# A study guide to a three-helix binder for H-NS

One arginine gives this site much of its character: it puts a positive charge on a target helix whose neighboring faces are largely greasy. The target is H-NS, the histone-like nucleoid-structuring protein from the Burkholderia cepacia complex, a family known for binding and organizing bacterial DNA. The binder is a 73-residue minibinder made of three helices.

Target sequence: MKHGLEGAGVGPLEGNRYLDLVKRHHALQDEIDRVRRREVKRVVSCIVKMMEVYGLDLEQIKDGVERQSSPHREVEPKYMDPQTGKTWSGRGRMPLWMRDKRKEDYLLPAP

Starting binder: MSRFENMSDPEIFRALQRLMERLEKAVSEGDFKEVGDILEEMLEALKAMASKGYASAPGKYFLARIIELILRQ

Structure prediction before any mutation:
């Protein structure tokens, strides 16, 4: 005994059922793409707002990254004082601004 | 007012470090909603640092790393 009527109603038209499944897949794909685009727009908006906090554009950020590759740059900064922007590589004598502080609290993200 | 306005210097810096770790994971997983949520928190931290009169170099450094991480995709 078999009660699967959807098979009977669509079985003679196998191409119709296949086409319906393809349409559902494409519709779902379109919905996924719309959600992704919305979230990407949100991400871009946040980055633009961050740049506005400091009055930067992409060219200035690229220049900042290029300074790390400068032939005059022999030591990369590892720690930074948030108040002054002074840096320390972690090598040599500990600077006075770090003297009574925990190094891990001032660690910069790796390039 | 954001939650960062009452944080001390090391607290804000640690919060940004933890947010960078979360961001790296979210980007690697393609979780754009989480990326957006993290970036909004980071934006508020950067605004708080600027409003407190901190040097701009730390915020600019974090921003450059954020952009590099996202564009690496």
């Amino acid at each position: 005994m078999k009660h699967g009527l959807e098979g009977a109603g669509v079985g003679p038209l196998e191409g119709n059922r296949y086409l319906d499944l393809v349409k559902r897949h494409h519709a779902l794909q379109d919905e996924i793409d719309r959600v992704r685009r919305r979230e990407v727009k949100r991400v871009v908006s946040c980055i633009v707002k961050m740049m506005e906090v400091y009055g930067l554009d992409l060219e200035q950020i690229k220049d900042g990254v290029e300074r790390q590759s400068s032939p005059h740059r022999e030591v990369e900064p590892k720690y930074m004082d948030p108040q002054t922007g002074k840096t320390w590589s972690g090598r040599g004598r500990m600077p006075l601004w770090m003297r009574d502080k925990r190094k891990e609290d001032y660690l910069l993200p790796a390039p | 007012m954001s939650r960062f306005e009452n944080m001390s210097d090391p607290e804000i810096f640690r919060a940004l470090q933890r947010l960078m770790e979360r961001l790296e994971k979210a980007v690697s997983e393609g979780d754009f909603k989480e990326v957006g949520d993290i970036l909004e928190e980071m934006l508020e931290a950067l605004k708080a640092m600027a409003s407190k009169g901190y040097a701009s170099a730390p915020g600019k450094y974090f921003l450059a790393r954020i952009i590099e991480l996202i564009l690496r995709q």

That arginine is the target's R42, and in the starting design the binder's D37 and E40 both form salt bridges with it. Around it lie the target's V43, C46, I47 and M50, facing the binder's helices 2 and 3. Farther off, the target's P82 and Q83 and its tail, from E104 to P111, meet helices 1 and 3. Every structure and every verdict below comes from computation; nobody has measured any of this binding.

Each step edits the best design so far and is compared with it.

## Step 1: Q17Y + L39I + E40Y

Q: On helix 1, Q17 hydrogen-bonds to the backbone of the target's E104 and L107. On helix 2, L39 packs against V43, C46 and M50, and E40 holds its salt bridge with R42. Is predicted binding gained or reduced with Q17Y + L39I + E40Y?

A: Neither; it's predicted to be unchanged, so the starting design stays. Y17 now rests on the target's L107, L108 and P109, I39 keeps V43 and C46, and Y40 trades the salt bridge for contact with C46. Perhaps the new greasy contacts offset the lost polar ones.

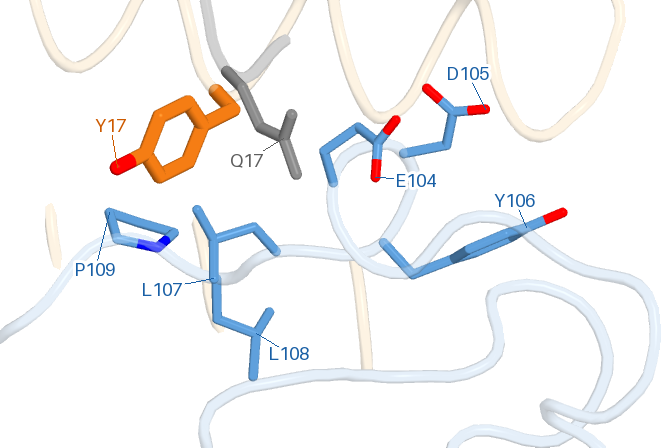
Close-up of Q17Y, with the old side chain gray, the new one orange, and target residues including E104, L107, L108 and P109 blue. These views use one predicted model apiece and draw its polar contacts as dashes; the text follows the consensus of the predictions, so the two can differ.

## Step 2: K33R + L39A + M42L

Q: All three residues sit on helix 2. K33 bonds through its backbone to the target's R42, with its own positive charge close by; L39 packs on V43, C46 and M50; M42 only grazes M50. Suppose someone swapped in K33R + L39A + M42L. Would that be a predicted upgrade for binding?

A: No, more of a wash, and the edits are dropped. R33 has only loose contact with E39 and R42, A39 keeps just C46, and L42 still grazes M50. The smaller A39 should cost greasy contact, yet the prediction shows no net penalty, and the contacts don't explain why.

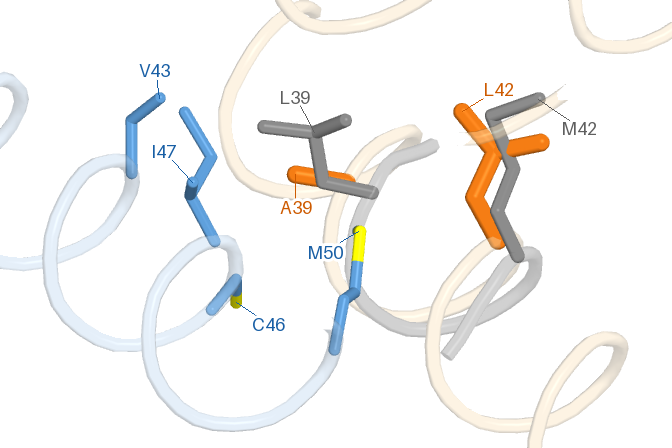
Close-up of L39A and M42L beside the target's V43, C46, I47 and M50.

## Step 3: F32V + L46M + L63A

Q: On helix 2, F32 lies against the target's R36, E39 and V40, and L46 against M50 and Y54. On helix 3, L63 covers M50 and M51. Would F32V + L46M + L63A be expected to make the binder better?

A: Probably not; it looks unchanged, and the starting design remains the best so far. V32 keeps E39 and V40, M46 keeps both its partners, and A63 merely brushes L56. All three replacements are still nonpolar, which may be why the prediction hardly moves.

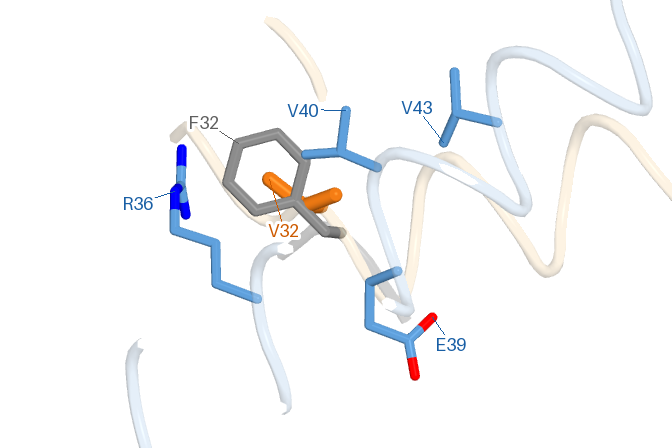
Close-up of F32V beside the target's R36, E39, V40 and V43.

## Step 4: E68D

Q: E68, near the end of helix 3, just grazes the target's V65. Is predicted binding gained or reduced with E68D?

A: Neither; it's predicted to be unchanged, and E68 stays. D68 makes firmer contact with V65, while I66 loses M50. The edit keeps the negative charge and only shortens the side chain, so a small effect is plausible.

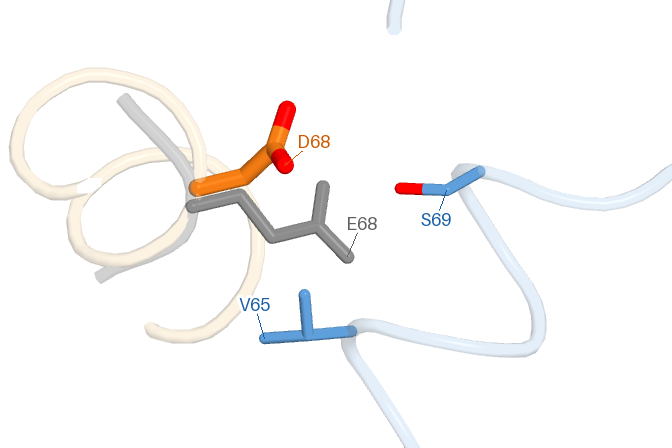
Close-up of E68D beside the target's V65 and S69.

## Step 5: D9E

Q: D9, on helix 1, hydrogen-bonds to the target's Q83 and packs against it. Suppose someone swapped in D9E. Would that be a predicted upgrade for binding?

A: Yes, an upgrade, and E9 is carried forward. The modelled hydrogen bond disappears, but E9 now packs on both P82 and Q83. The likely reason is reach: glutamate carries the same charge on a longer side chain. As the only edit, it can take the credit.

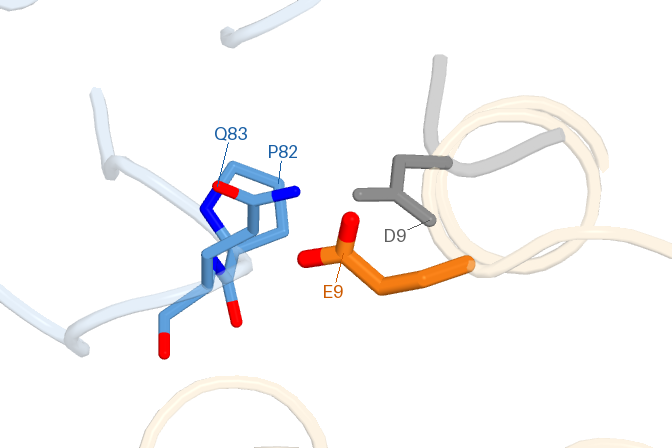
Close-up of D9E beside the target's P82 and Q83.

## Step 6: F32L + R65Y + E68S

Q: F32, on helix 2, packs on the target's R36 and E39. On helix 3, R65 packs on P109 and P111, and E68 grazes V65 and P111. Would F32L + R65Y + E68S be expected to make the binder better?

A: Probably not; it looks unchanged, and the design with E9 stands. L32 keeps both partners, Y65 covers P109, A110 and P111 and hydrogen-bonds to the backbone of A110, and S68 loses steady contact. An aromatic ring suits a proline-rich tail, which may be how Y65 stands in for arginine.

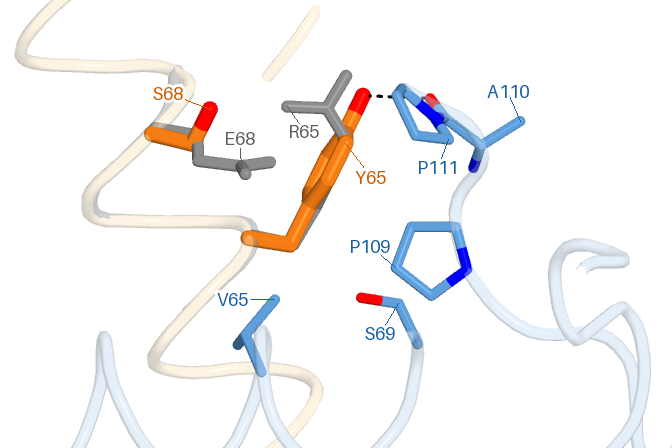
Close-up of R65Y and E68S beside target residues including V65, P109, A110 and P111.

## Step 7: P10D + F32I + K33E

Q: P10, on helix 1, has no steady contact with the target. On helix 2, F32 packs on R36 and E39, and K33 bonds through its backbone to R42. Is predicted binding gained or reduced with P10D + F32I + K33E?

A: Gained, by a large predicted margin, and all three edits are kept. D10 hydrogen-bonds to the target's Y106 and packs on it, I32 touches E39 and V40, and E33 keeps the backbone bond while sitting near E39, a like charge. The new polar contact with Y106 is a plausible contributor, but the trio arrives together, so no single edit earns the credit.

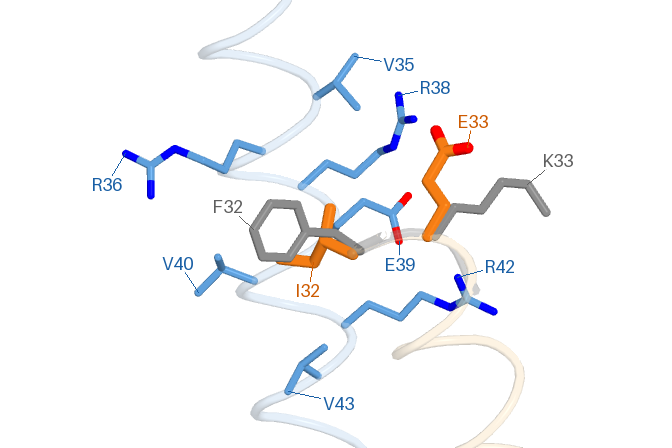
Close-up of K33E and F32I beside target residues including R36, R38, E39 and R42.

## Step 8: D10E + F13Q + R65E

Q: On helix 1, D10 bonds to the target's Y106, and F13 nestles among M80, P82, D105, Y106, L107 and L108. On helix 3, R65 bonds to Q68 and packs on P109. Suppose someone swapped in D10E + F13Q + R65E. Would that be a predicted upgrade for binding?

A: No, a downgrade, and a large one; the edits are discarded. The binder shifts in the model, E10 and Q13 lose steady contact, and E65 only grazes Q68. Polar Q13 is a poor match for a greasy pocket, though the three effects can't be separated.

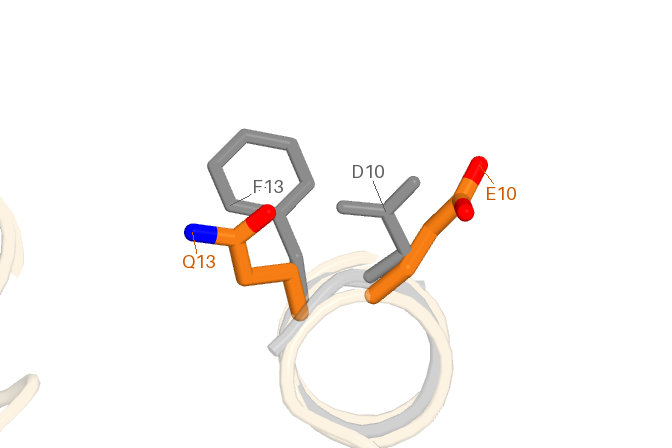
Close-up of F13Q and D10E, with the old binder laid onto the new pose and no target residue near enough to be drawn.

## Step 9: A55S

Q: A55, in the loop before helix 3, packs on the target's T84. Would A55S be expected to make the binder better?

A: Probably not; it looks unchanged, and A55 stays. S55 lies loosely near P82, Q83, T84 and G85. One small side chain replaces another, so little was likely to change.

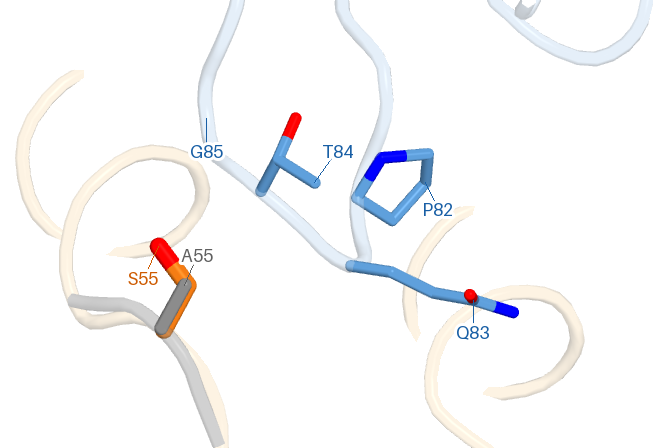
Close-up of A55S beside the target's P82, Q83, T84 and G85.

## Step 10: L39M

Q: L39, on helix 2, packs on the target's V43, C46 and M50. Is predicted binding gained or reduced with L39M?

A: Reduced, so L39 stays. M39 keeps all three partners and adds I47, while E33 loses its backbone bond to R42. The contacts alone don't account for the predicted drop.

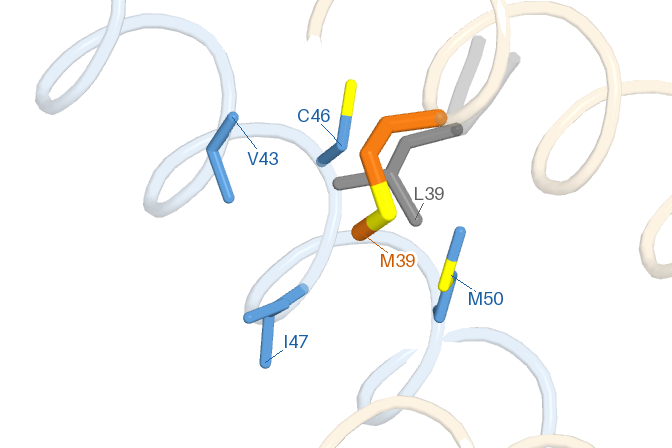
Close-up of L39M beside the target's V43, C46, I47 and M50.

## Step 11: L39F + L46E + I70F

Q: On helix 2, L39 packs on the target's V43, C46 and M50, and L46 on M50 and Y54. I70, on helix 3, packs on I47. Suppose someone swapped in L39F + L46E + I70F. Would that be a predicted upgrade for binding?

A: No, a downgrade, and nothing is carried forward. F39 reaches V43, C46 and I47, F70 spreads over V43, V44 and I47, and E46 gains a hydrogen bond to Y54. A charge at 46, beside greasy M50, may be the cost, but the trio doesn't isolate it.

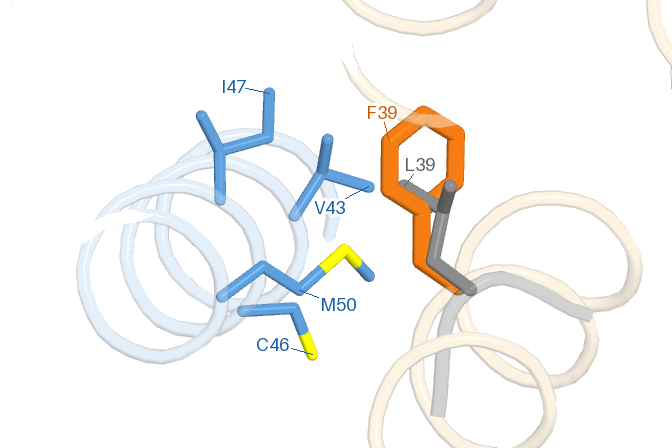
Close-up of L39F beside the target's V43, C46, I47 and M50.

## Step 12: F13L + V35T + I70K

Q: F13, on helix 1, still fills its pocket between the target's M80 and L108. V35, on helix 2, grazes V43, and I70, on helix 3, packs on I47. Would F13L + V35T + I70K be expected to make the binder better?

A: Probably not; it looks much worse, and the best design so far is untouched. The binder shifts again, L13 loses steady contact, and T35 and K70 only graze the helix. Leucine is greasy but lacks phenylalanine's ring, and lysine brings a charge to a greasy patch; either could contribute.

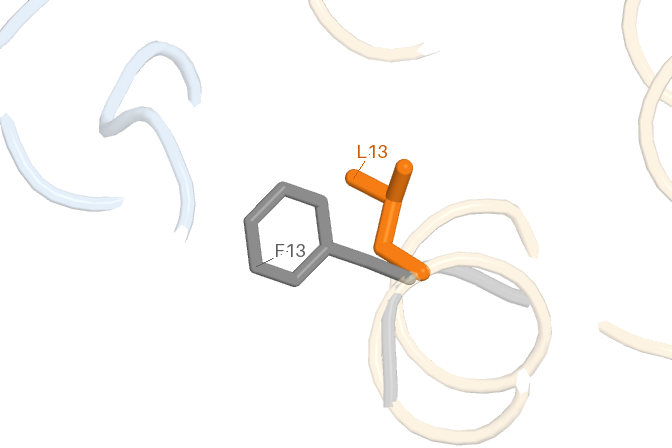
Close-up of F13L, with the old binder laid onto the new pose and no target residue near enough to be drawn.

## Step 13: E40Q + L46E + M49K

Q: All three sit on helix 2. E40 forms a salt bridge with the target's R42 and packs on C46, L46 packs on M50 and Y54, and M49 grazes Y54. Is predicted binding gained or reduced with E40Q + L46E + M49K?

A: Reduced, by a large predicted margin; the edits are dropped. Q40 keeps C46 but loses the salt bridge, E46 bonds to Y54 but gives up M50, and K49 touches nothing steadily. Glutamine has no charge to offer R42, a likely loss, though shared with two other edits.

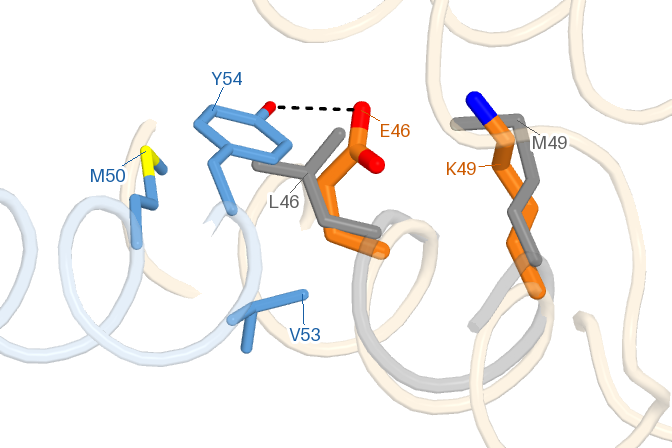
Close-up of L46E and M49K beside the target's M50, V53 and Y54.

## Step 14: L39E + L63W + I67F

Q: L39, on helix 2, packs on the target's V43, C46 and M50. On helix 3, L63 packs on M50 and M51, and I67 on I47, M51 and I61. Suppose someone swapped in L39E + L63W + I67F. Would that be a predicted upgrade for binding?

A: No, a large downgrade, so the earlier residues remain. The model no longer settles on a trustworthy placement, leaving no new contacts to read. A charge at 39 and two bulkier rings all strain a greasy core, and any of them could be responsible.

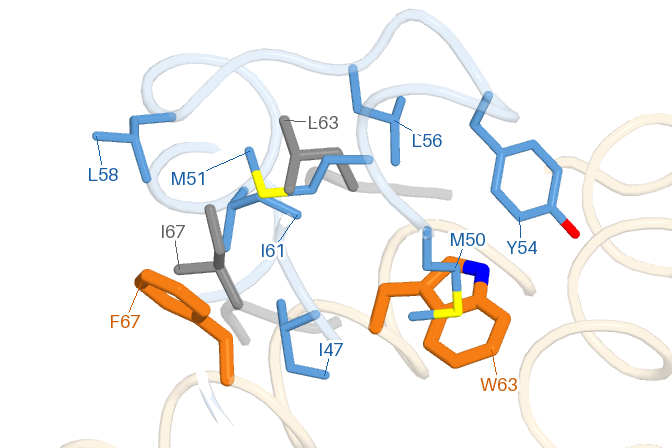
Close-up of I67F and L63W beside target residues including I47, M50, M51 and I61.

## Step 15: L39F + L46V + A64I

Q: On helix 2, L39 packs on the target's V43, C46 and M50, and L46 on M50 and Y54. A64, on helix 3, has no steady contact. Would L39F + L46V + A64I be expected to make the binder better?

A: Probably, yes, and all three are carried forward. F39 packs on V43, C46 and I47, V46 on M50, V53 and Y54, and I64 on I61, G64, V65 and Q68. Greasy I64 filling a spot that alanine left empty is a plausible help, but the edits share the credit.

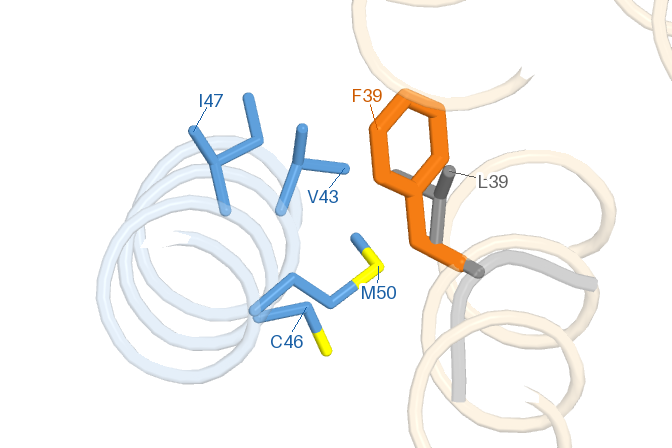
Close-up of L39F beside the target's V43, C46, I47 and M50.

## Step 16: G36A

Q: G36, on helix 2, grazes the target's E39, R42 and V43. Is predicted binding gained or reduced with G36A?

A: Neither; it's predicted to be unchanged, and G36 stays. A36 packs more firmly on E39 and R42, but a single methyl group adds little.

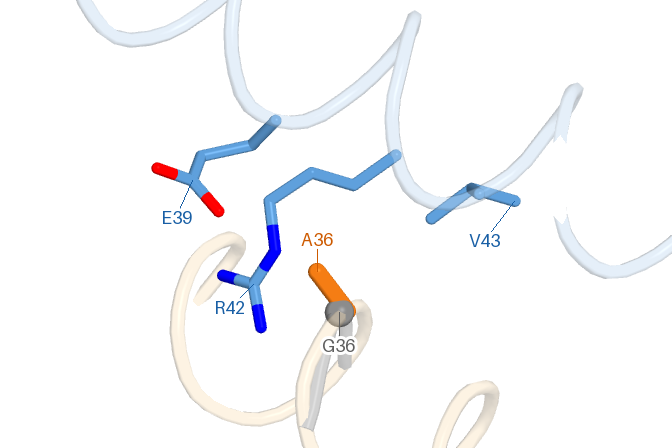
Close-up of G36A beside the target's E39, R42 and V43.

## Step 17: L43A + F62L + I70V

Q: L43, on helix 2, packs on the target's C46, K49 and M50. On helix 3, F62 packs on P109, and I70 grazes V43 and I47. Suppose someone swapped in L43A + F62L + I70V. Would that be a predicted upgrade for binding?

A: No, a large downgrade, and the trio is set aside. No reliable placement emerges, so new contacts can't be described. Each edit trims a greasy side chain, and the combined loss may be too much.

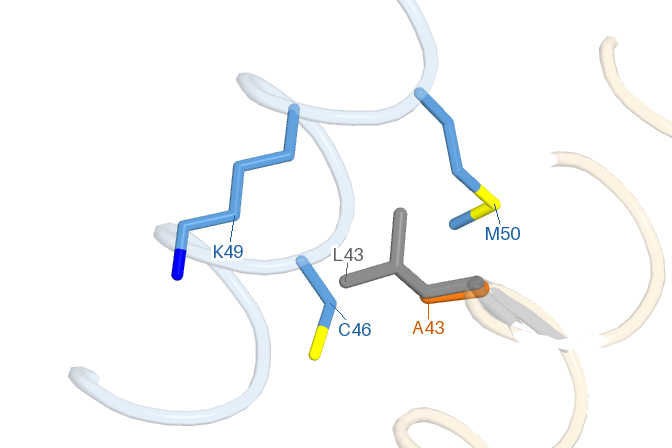
Close-up of L43A, laid onto the earlier design's pose, beside the target's C46, K49 and M50.

## Step 18: M20E + R65L + E68S

Q: M20, on helix 1, packs on the target's P109. On helix 3, R65 bonds to Q68 and to the backbone of P109 and A110, and E68 packs on V65. Would M20E + R65L + E68S be expected to make the binder better?

A: Probably not; it looks much worse, and the edits are rejected. Again the model finds no dependable placement. Leucine can't make arginine's hydrogen bonds, and M20E puts a charge against a proline; the trio doesn't say which matters more.

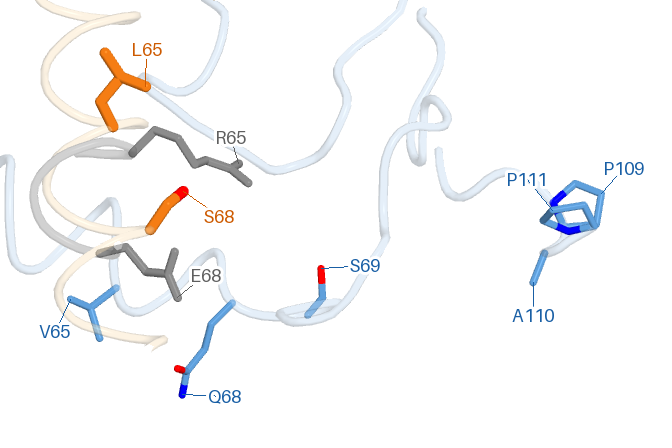
Close-up of R65L and E68S beside target residues including V65, Q68, P109, A110 and P111.

## The final design

The best design overall is the one from step 15, predicted to be far better than the start. It carries D9E, P10D, F32I, K33E, L39F, L46V and A64I.

Final binder: MSRFENMSEDEIFRALQRLMERLEKAVSEGDIEEVGDIFEEMLEAVKAMASKGYASAPGKYFLIRIIELILRQ

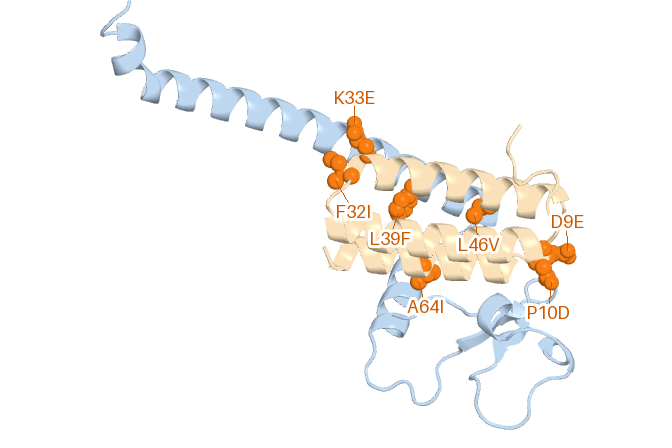
The whole final complex, with the target pale blue, the binder pale orange, and the side chains that differ from the start shown as orange spheres.

## What this target wants from a binder

The predictions favor three kinds of chemistry. On helix 1, they favor E9 against the target's P82 and Q83, an acid at 10 that can bond to Y106, and a phenylalanine at 13 for the pocket from M80 to L108. Both groups of edits that replaced F13 fare far worse, though never with F13 changed alone.

Along helices 2 and 3, greasy side chains at 39, 43, 46, 63, 64 and 67 cover the target's V43, C46, I47, M50, I61 and V65. Fit matters as well as greasiness: L39M alone is predicted to hurt, while L39F appears in one losing trio and one winning one. Beside this patch, D37 and E40 answer R42, and E33 reaches R38 in the final model. E40 is not proven essential, since E40Y passed without penalty in the starting design.

At the tail, R65 combines packing with hydrogen bonds. Tyrosine was tolerated there in an earlier design, whereas glutamate and leucine appear only in groups that fall sharply.

What to avoid, with the doubt that grouped edits leave, is a charge at 39 or 46, a polar residue at 13, and trimming several greasy contacts at once. Positions 36, 55 and 68 look forgiving of small changes when the rest of the interface is left intact.